Mutations in an antibody Fv against a Chryseobacterium HTH protein

The target was an HTH araC/xylS-type domain-containing protein from an unclassified Chryseobacterium.

Target sequence: MSKEIGTDYQLIAAIQKHILQHKGTVSSKDLENFSGYSERHLERKFEDYLGISPKKYTNIIRLHYFLSLMNQGISKENLTTLSYRAGYSDQSHLIREFKKNIGLTPKQYVKTENKMAVNFIEL

Starting Fv, numbered sequentially along VH and VL: VH: EVQLEQSGAELMKPGASVKISCKATGYTFTIRYIEWIKQRPGHSLEWIGEIDTKRGKTYYNEKVKGKVTFTADASSNTAYMQLSSLTSEDSAVYYCARDYFDKYYWGQGTTLTVSS VL: DIELTQSPATLSVTPGDSVSLSCRASQSIQRMLHWYQQKSHESPRLLIKYASYRASGIPSRFSGSGSGTDFTLSINSVETEDFGVYFCQQLRSDPYTFGGGTKLDIK

Backbone model:
């Protein structure tokens, strides 16, 4: 006999899965259409259950996808190409998000053997 | 368990202002989200708006623009709704409500009567 | 604003009857609709979430269906405690409007 899980939790879990499946390349409008929630209502529910906003969660997932592309040995591609493949609008957009969440630019990160990669998510 | 306790009934004259309180108990954290709903006698429910105390944001139905002000006091875990320039149209029961996880909590209602 | 139109306005029935209450939205709200019951002199009580999911503690004789613009609350074998007013509310976009209500009266 399965445990019954609350309806709101199930909807939030489905939204998380949707964001993950799309590697963080979803807009607020896409999430509103997928879930049926308004942006404000979705933000409230997401924060209640997960402690962070949908936008912040989505950005973190996109950044992790970028890092996975970089780590897969796609060393011949430049940052501009990797930025577009990870769903950023341009290289500047990637650099801002990377620095915001990691504290370094992608170039600085690549040049260092550092421990700062341990804490990618800020709450 | 969460409970929303509202202030008592109010009898007011036209042109006055009134402040209705909604105290949340059973929380271990600061009150964050409170919605306000109006119900005139024999009428349906009307969503007035909400306050998000974490973001310092208030959201009002356009129909109540300039009539209603939401505030909150984190130390007492209490939300407030102030109605100004009262008219007979403001006579109603006012509810506060809180959507918290899978539950939707309602206050007991505050009856406001505005008569000349 | 999204308008919700409930019908009928009043429904008179005998205990044991089965009834359906309608709520129609002026535009698609997907499944973002709640149903409430309000008895005389009481606060509203949540019955159905997101068109079809019963809230905790709600008897199985209550069920909801629909999506988009047309929604139905069904009560199978009405009991005397079910008389009161039923409201729908959309949660798709603010202002989160309510329907006009359906009063369920004893015949």
């Amino acid at each position: 006999m399965s445990k019954e899980i609350g309806t709101d939790y199930q909807l939030i879990a489905a939204i998380q899965k949707h964001i993950l499946q799309h590697k963080g390349t979803v807009s607020s409008k896409d999430l509103e259409n997928f879930s049926g929630y308004s942006e404000r209502h979705l933000e409230r529910k997401f924060e209640d259950y997960l402690g962070i906003s949908p936008k912040k969660y989505t950005n973190i997932i996109r950044l992790h996808y970028f890092l996975s592309l970089m780590n897969q040995g796609i060393s011949k591609e430049n940052l501009t190409t990797l930025s577009y493949r990870a769903g950023y609008s341009d290289q500047s957009h990637l650099i801002r998000e990377f620095k915001k969440n990691i504290g370094l630019t992608p170039k600085q990160y690549v040049k260092t053997e550092n421990k700062m990669a341990v804490n990618f998510i800020e709450l | 368990e969460v409970q929303l306790e509202q202030s008592g009934a109010e009898l007011m004259k036209p042109g006055a202002s009134v402040k209705i309180s909604c105290k949340a108990t059973g929380y271990t954290f600061t009150i964050r989200y409170i919605e306000w709903i109006k119900q005139r006698p024999g009428h349906s429910l009307e969503w007035i708006g909400e306050i998000d105390t974490k973001r310092g944001k208030t959201y009002y139905n356009e129909k109540v623009k300039g009539k209603v002000t939401f505030t909150a006091d984190a130390s007492s875990n209490t939300a407030y709704m102030q109605l100004s320039s009262l008219t007979s149209e403001d006579s109603a029961v006012y509810y506060c409500a809180r959507d918290y996880f899978d539950k939707y909590y309602w206050g007991q209602g505050t009856t406001l009567t505005v008569s000349s | 604003d999204i308008e919700l139109t409930q019908s009928p306005a009043t429904l008179s029935v005998t205990p044991g009857d089965s009834v359906s209450l309608s709520c129609r939205a002026s535009q698609s709200i997907q499944r973002m609709l709640h149903w409430y019951q309000q008895k005389s002199h009481e606060s509203p009580r949540l019955l159905i979430k997101y068109a079809s999911y019963r809230a905790s503690g709600i008897p199985s004789r209550f069920s909801g269906s629909g999506s988009g613009t047309d929604f139905t609350l069904s009560i199978n074998s009405v009991e005397t405690e079910d008389f009161g007013v039923y409201f729908c509310q959309q949660l798709r976009s603010d202002p989160y409007t309510f329907g006009g209500g359906t009063k369920l009266d004893i015949k």

All structures and effects described here are model predictions, and none was tested by experiment.

1. VH D102E, in CDR-H3, was predicted to improve binding over the starting design. The aspartate had rested against target G6 and D8 and hydrogen-bonded to the backbone of T7 and D8. Glutamate kept these contacts and added hydrogen bonds to the target's Y9 backbone and to Y49. Its extra methylene probably brought more partners within reach, although its charge remained close to the acidic target D8. This candidate became the running best.

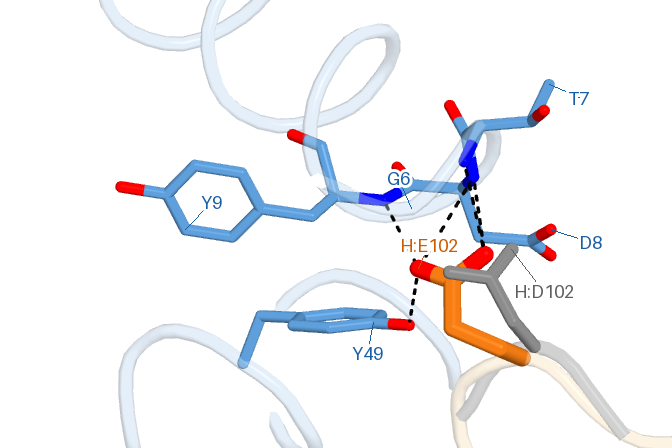
VH D102E with target G6, T7, D8, Y9 and Y49, showing the old side chain in gray, the new one in orange and target residues in blue. Only one of the repeated predictions is pictured each time, with dashes for its possible hydrogen bonds; only those that persist from model to model count as bonds in the text.

2. VL R92H, in CDR-L3, was computed to be unfavorable relative to the running best. Arginine had lain against target G36, whereas histidine only grazed G36, Y37 and S38. The shorter, stiffer side chain may have followed this target loop less well, although several VH contacts also shifted. Arginine was retained.

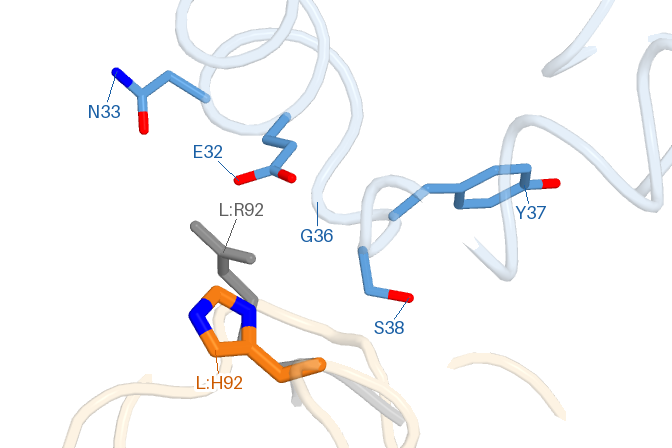
VL R92H with target E32, N33, G36, Y37 and S38.

3. The CDR-L3 mutation VL D94W was predicted to diminish binding and was not kept. Aspartate had formed a salt bridge with target R40, while tryptophan found no lasting partner, and VL L91 lost its contact with target H41. Aromatic bulk appeared to be a poor substitute for a complementary charge.

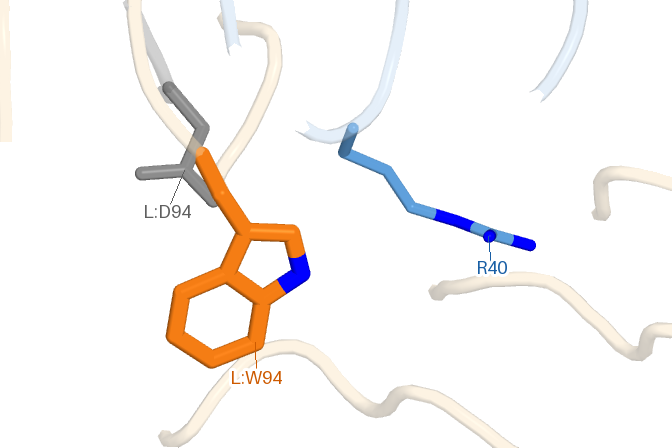
VL D94W with target R40.

4. VH R32H, in CDR-H1, was predicted to impair binding severely and was discarded. The arginine's salt bridge to target E47 disappeared, and histidine made no consistent contact. VH D99 also lost its bonds to target H41 and R44, and VH F101 its backbone hydrogen bond to target K45. Being shorter and mostly uncharged, histidine probably could not replace an ion pair that helped position the heavy chain.

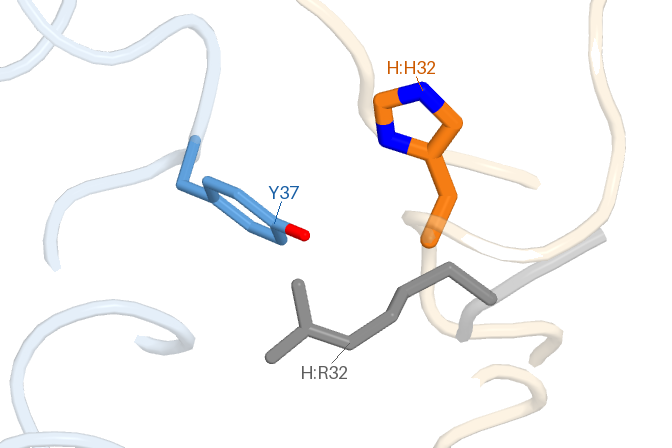
VH R32H with target Y37, the old binder being laid onto the new pose.

5. In CDR-H2, VH Y59R was computed to be strongly unfavorable. Tyrosine had packed against target R40. Arginine still touched that residue but placed a second positive charge beside it, making repulsion the likely cause. New salt bridges from VH E35 to target R44 and from VH R98 to target D48 did not compensate, and tyrosine stayed.

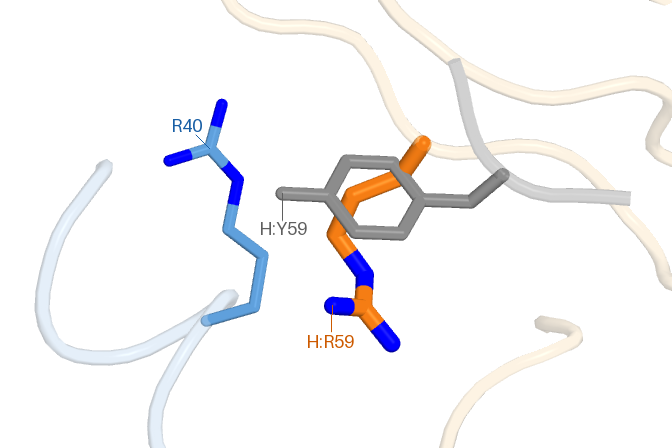
VH Y59R with target R40.

6. VH F101P, in CDR-H3, was predicted to diminish binding and was dropped. Proline preserved the packing against target D48 and Y49, but the position's backbone hydrogen bonds to K45 and Y49 were lost, as was the packing of VH E102 against target D8. Proline lacks an amide hydrogen and restricts the backbone, either of which could have disturbed this loop.

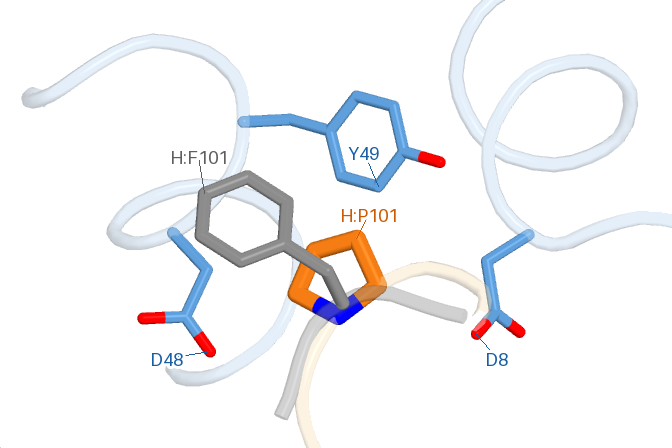
VH F101P with target D8, D48 and Y49.

7. VH F101L left predicted binding essentially unchanged, so the running best stood. Like phenylalanine, leucine lay against target D48 and Y49 and kept both backbone hydrogen bonds, suggesting that an aromatic ring was dispensable. VH D99 lost its bonds to target H41 and R44 here too, while VH contacts with target E47 and D48 were gained. Those losses alone therefore did not reliably signal a poorer candidate.

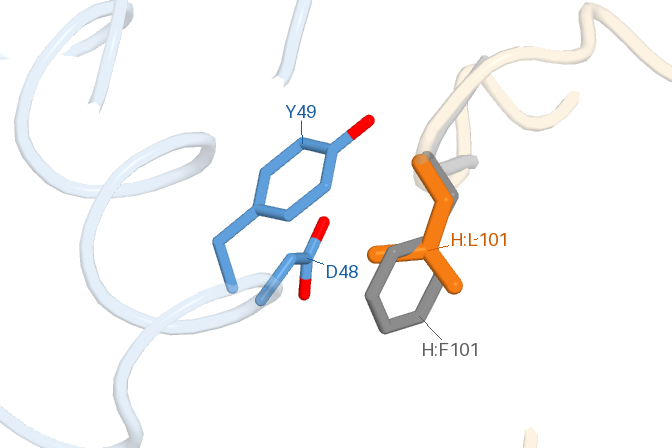
VH F101L with target D48 and Y49.

8. VL Y96N, in CDR-L3, was predicted to boost binding. Tyrosine had hydrogen-bonded to target S38, whereas asparagine bonded to R40. The VH framework residue W47 also came against target R40, VH Y33 met target E47, and VH E35 paired with target R44, while VH E102 gave up its backbone hydrogen bond to target Y49. Removing the bulky ring may have let R40 settle between the two variable domains. This candidate, carrying VH D102E as well, became the running best.

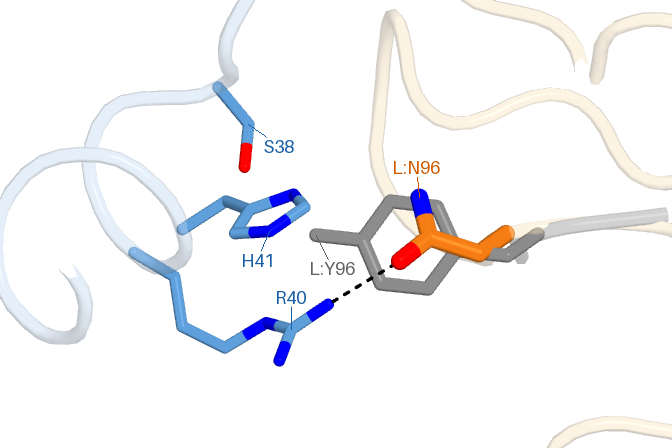
VL Y96N with target S38, R40 and H41.

9. VL D94S was computed to be unfavorable against the new running best and was not adopted. Aspartate had both touched target R40 and paired with its charge, but serine made no persistent contact. VH W47 and VH E50 also lost their packing against that arginine. Since a small polar residue failed as tryptophan had, the missing carboxylate was the likelier explanation than size.

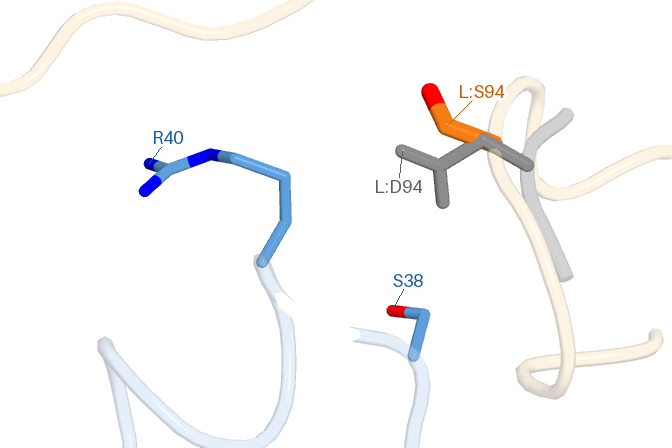
VL D94S with target S38 and R40.

10. For VL N96I, the computed effect was neutral, and asparagine was kept. Isoleucine only brushed target R40 and could not reproduce the side-chain hydrogen bond. That bond therefore seemed to contribute little, and the earlier gain at this position more plausibly came from replacing tyrosine with something smaller.

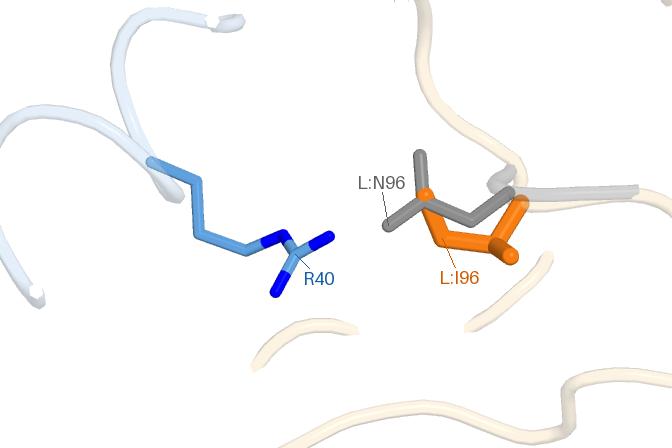
VL N96I with target R40.

11. VL D94K was predicted to impair binding sharply and was rejected. The complex could not be modelled with confidence, so no new contacts could be assigned. Lysine reversed the charge of a residue that had paired with target R40, and presumably replaced attraction with repulsion. This would explain why it fared worse than either uncharged substitution.

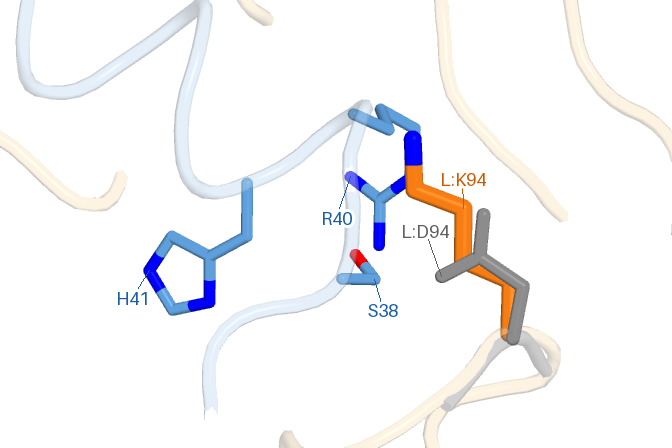
VL D94K with target S38, R40 and H41, the variant being laid onto the earlier design's pose.

12. VH Y100K, in CDR-H3, had no appreciable effect on predicted binding and was not carried forward. Tyrosine and lysine both made only glancing contact with target D48, and the added positive charge yielded no salt bridge. The neighboring VH F101 lost its backbone hydrogen bond to target K45 without evident cost.

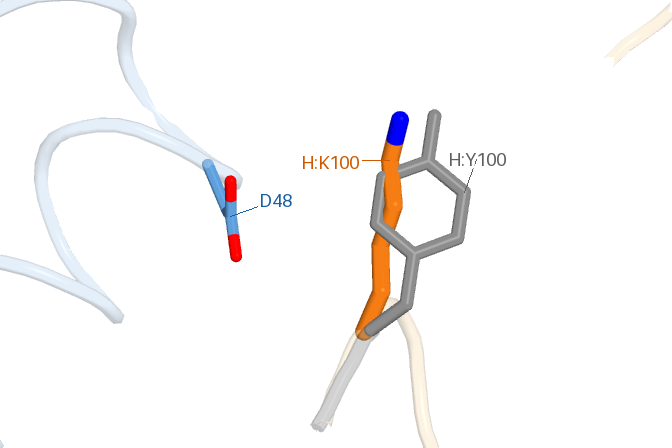
VH Y100K with target D48.

13. VH Y100N was predicted to diminish binding, and tyrosine again remained. Asparagine also just skimmed target D48, and VH F101 lost the same hydrogen bond as in the lysine candidate. A like-charge approach between VH R98 and target R44 disappeared, which should if anything have helped. The contacts did not explain this outcome.

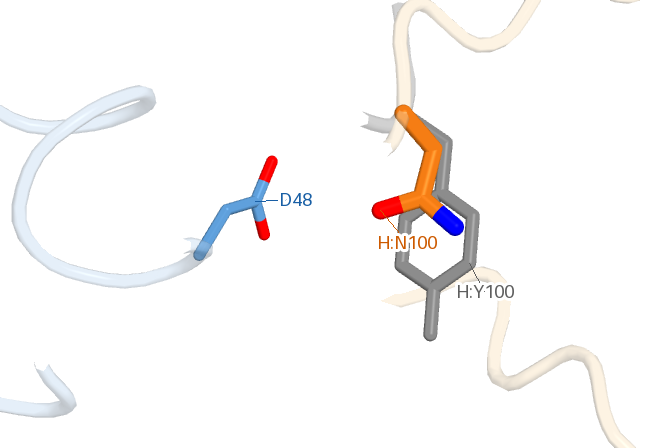
VH Y100N with target D48.

14. The CDR-L2 mutation VL Y53F was computed to be neutral and was not retained. Tyrosine had leaned on target T7, while phenylalanine made no sustained contact. Neither the hydroxyl group nor this contact near the target's N-terminus appeared to matter much.

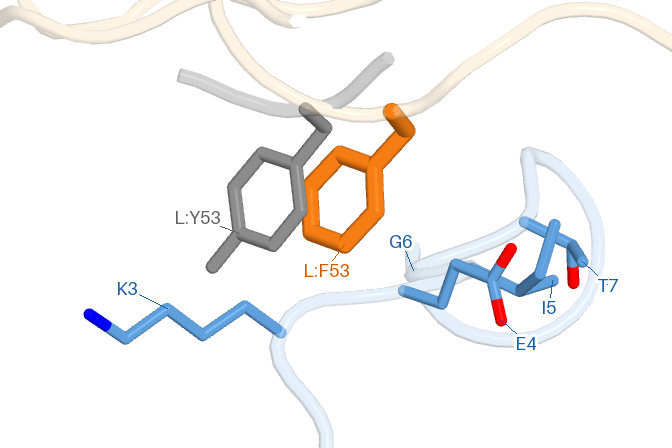
VL Y53F with target K3, E4, I5, G6 and T7.

15. With VH K103R, in CDR-H3, predicted binding stayed about the same, as did the running best. Neither side chain engaged the target consistently. Exchanging one long basic residue for another preserved the charge and created no new interaction.

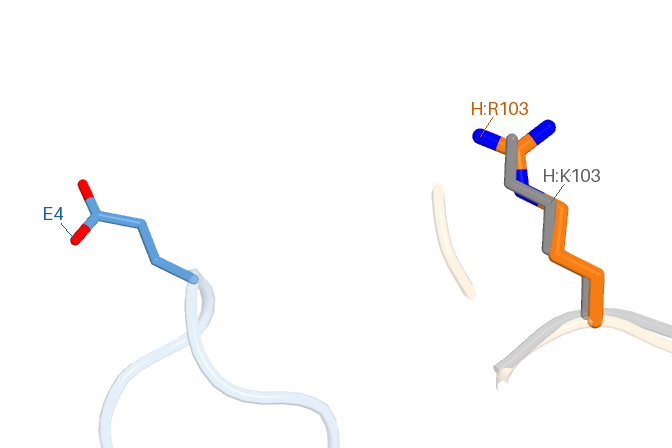
VH K103R with target E4.

16. VH F101Y was predicted neither to improve nor to impair binding, so phenylalanine was kept. Tyrosine maintained the packing against target D48 and Y49 and the backbone hydrogen bonds to K45 and Y49. It added a hydrogen bond to the D48 backbone, and VH Y100 also came against that target residue. The new bond may merely have replaced one made with water.

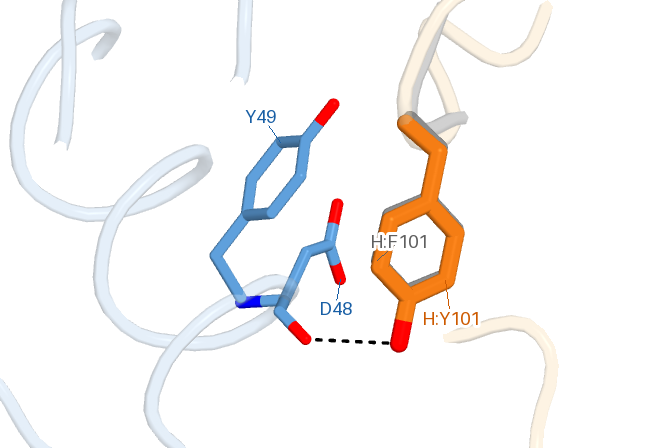
VH F101Y with target D48 and Y49.

17. VH E35Y, in CDR-H1, was computed to be highly unfavorable and was discarded. Glutamate had formed a salt bridge with target R44. Tyrosine touched and hydrogen-bonded to the same arginine but offered no countercharge, and contacts from VH W47 to target R40 and from VH D99 to target H41 were lost. Both the missing charge and crowding by the ring may have contributed.

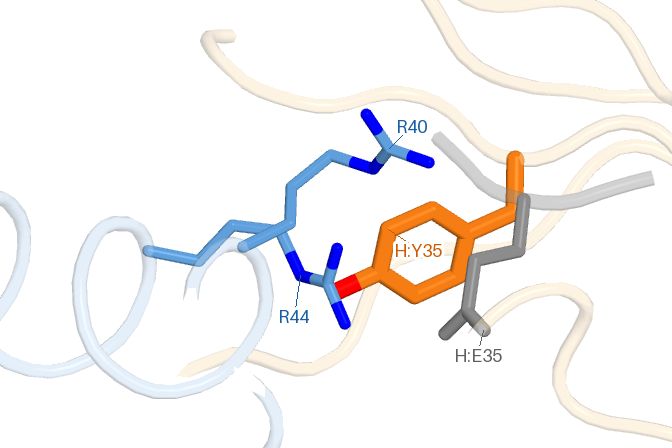
VH E35Y with target R40 and R44.

The best design overall combined VH D102E with VL Y96N. It was predicted to bind better than the starting Fv, and its interface was modelled with moderate confidence.

Final sequence: VH: EVQLEQSGAELMKPGASVKISCKATGYTFTIRYIEWIKQRPGHSLEWIGEIDTKRGKTYYNEKVKGKVTFTADASSNTAYMQLSSLTSEDSAVYYCARDYFEKYYWGQGTTLTVSS VL: DIELTQSPATLSVTPGDSVSLSCRASQSIQRMLHWYQQKSHESPRLLIKYASYRASGIPSRFSGSGSGTDFTLSINSVETEDFGVYFCQQLRSDPNTFGGGTKLDIK

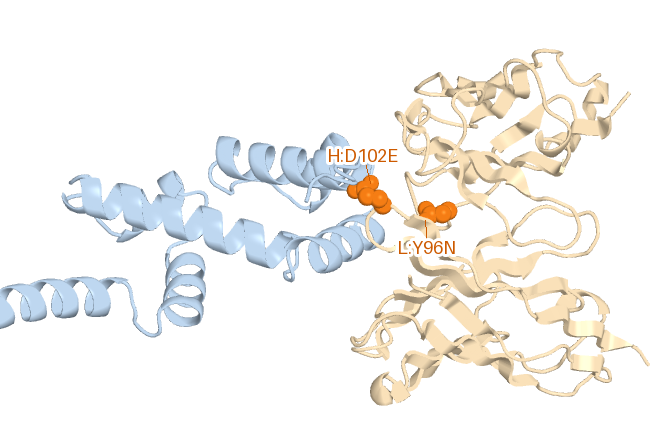
The whole final complex, with the target in pale blue, the binder in pale orange and the side chains that differ from the start as orange spheres.

Overall, the predictions favored charge complementarity along the target helix bearing R40, R44, K45 and E47. Target R40 called for an acid at VL 94 and an uncharged neighbor such as tyrosine at VH 59. Target R44 favored glutamate at VH 35, and target E47 favored arginine at VH 32. VH E50, VH R55 and VH D99 supplied further salt bridges to this helix but were not varied.

Around this core, the predictions preferred glutamate to aspartate at VH 102, beside target G6 to Y9, and arginine to histidine at VL 92, beside target G36. Asparagine or isoleucine suited VL 96, where tyrosine was less favorable. Phenylalanine, leucine and tyrosine served about equally at VH 101, against target D48 and Y49, while VL 53 and VH 103 tolerated conservative changes. The changes to avoid, according to the predictions, were a positive charge next to target R40, loss of the salt bridges at VH 32, VH 35 or VL 94, proline at VH 101 and asparagine at VH 100.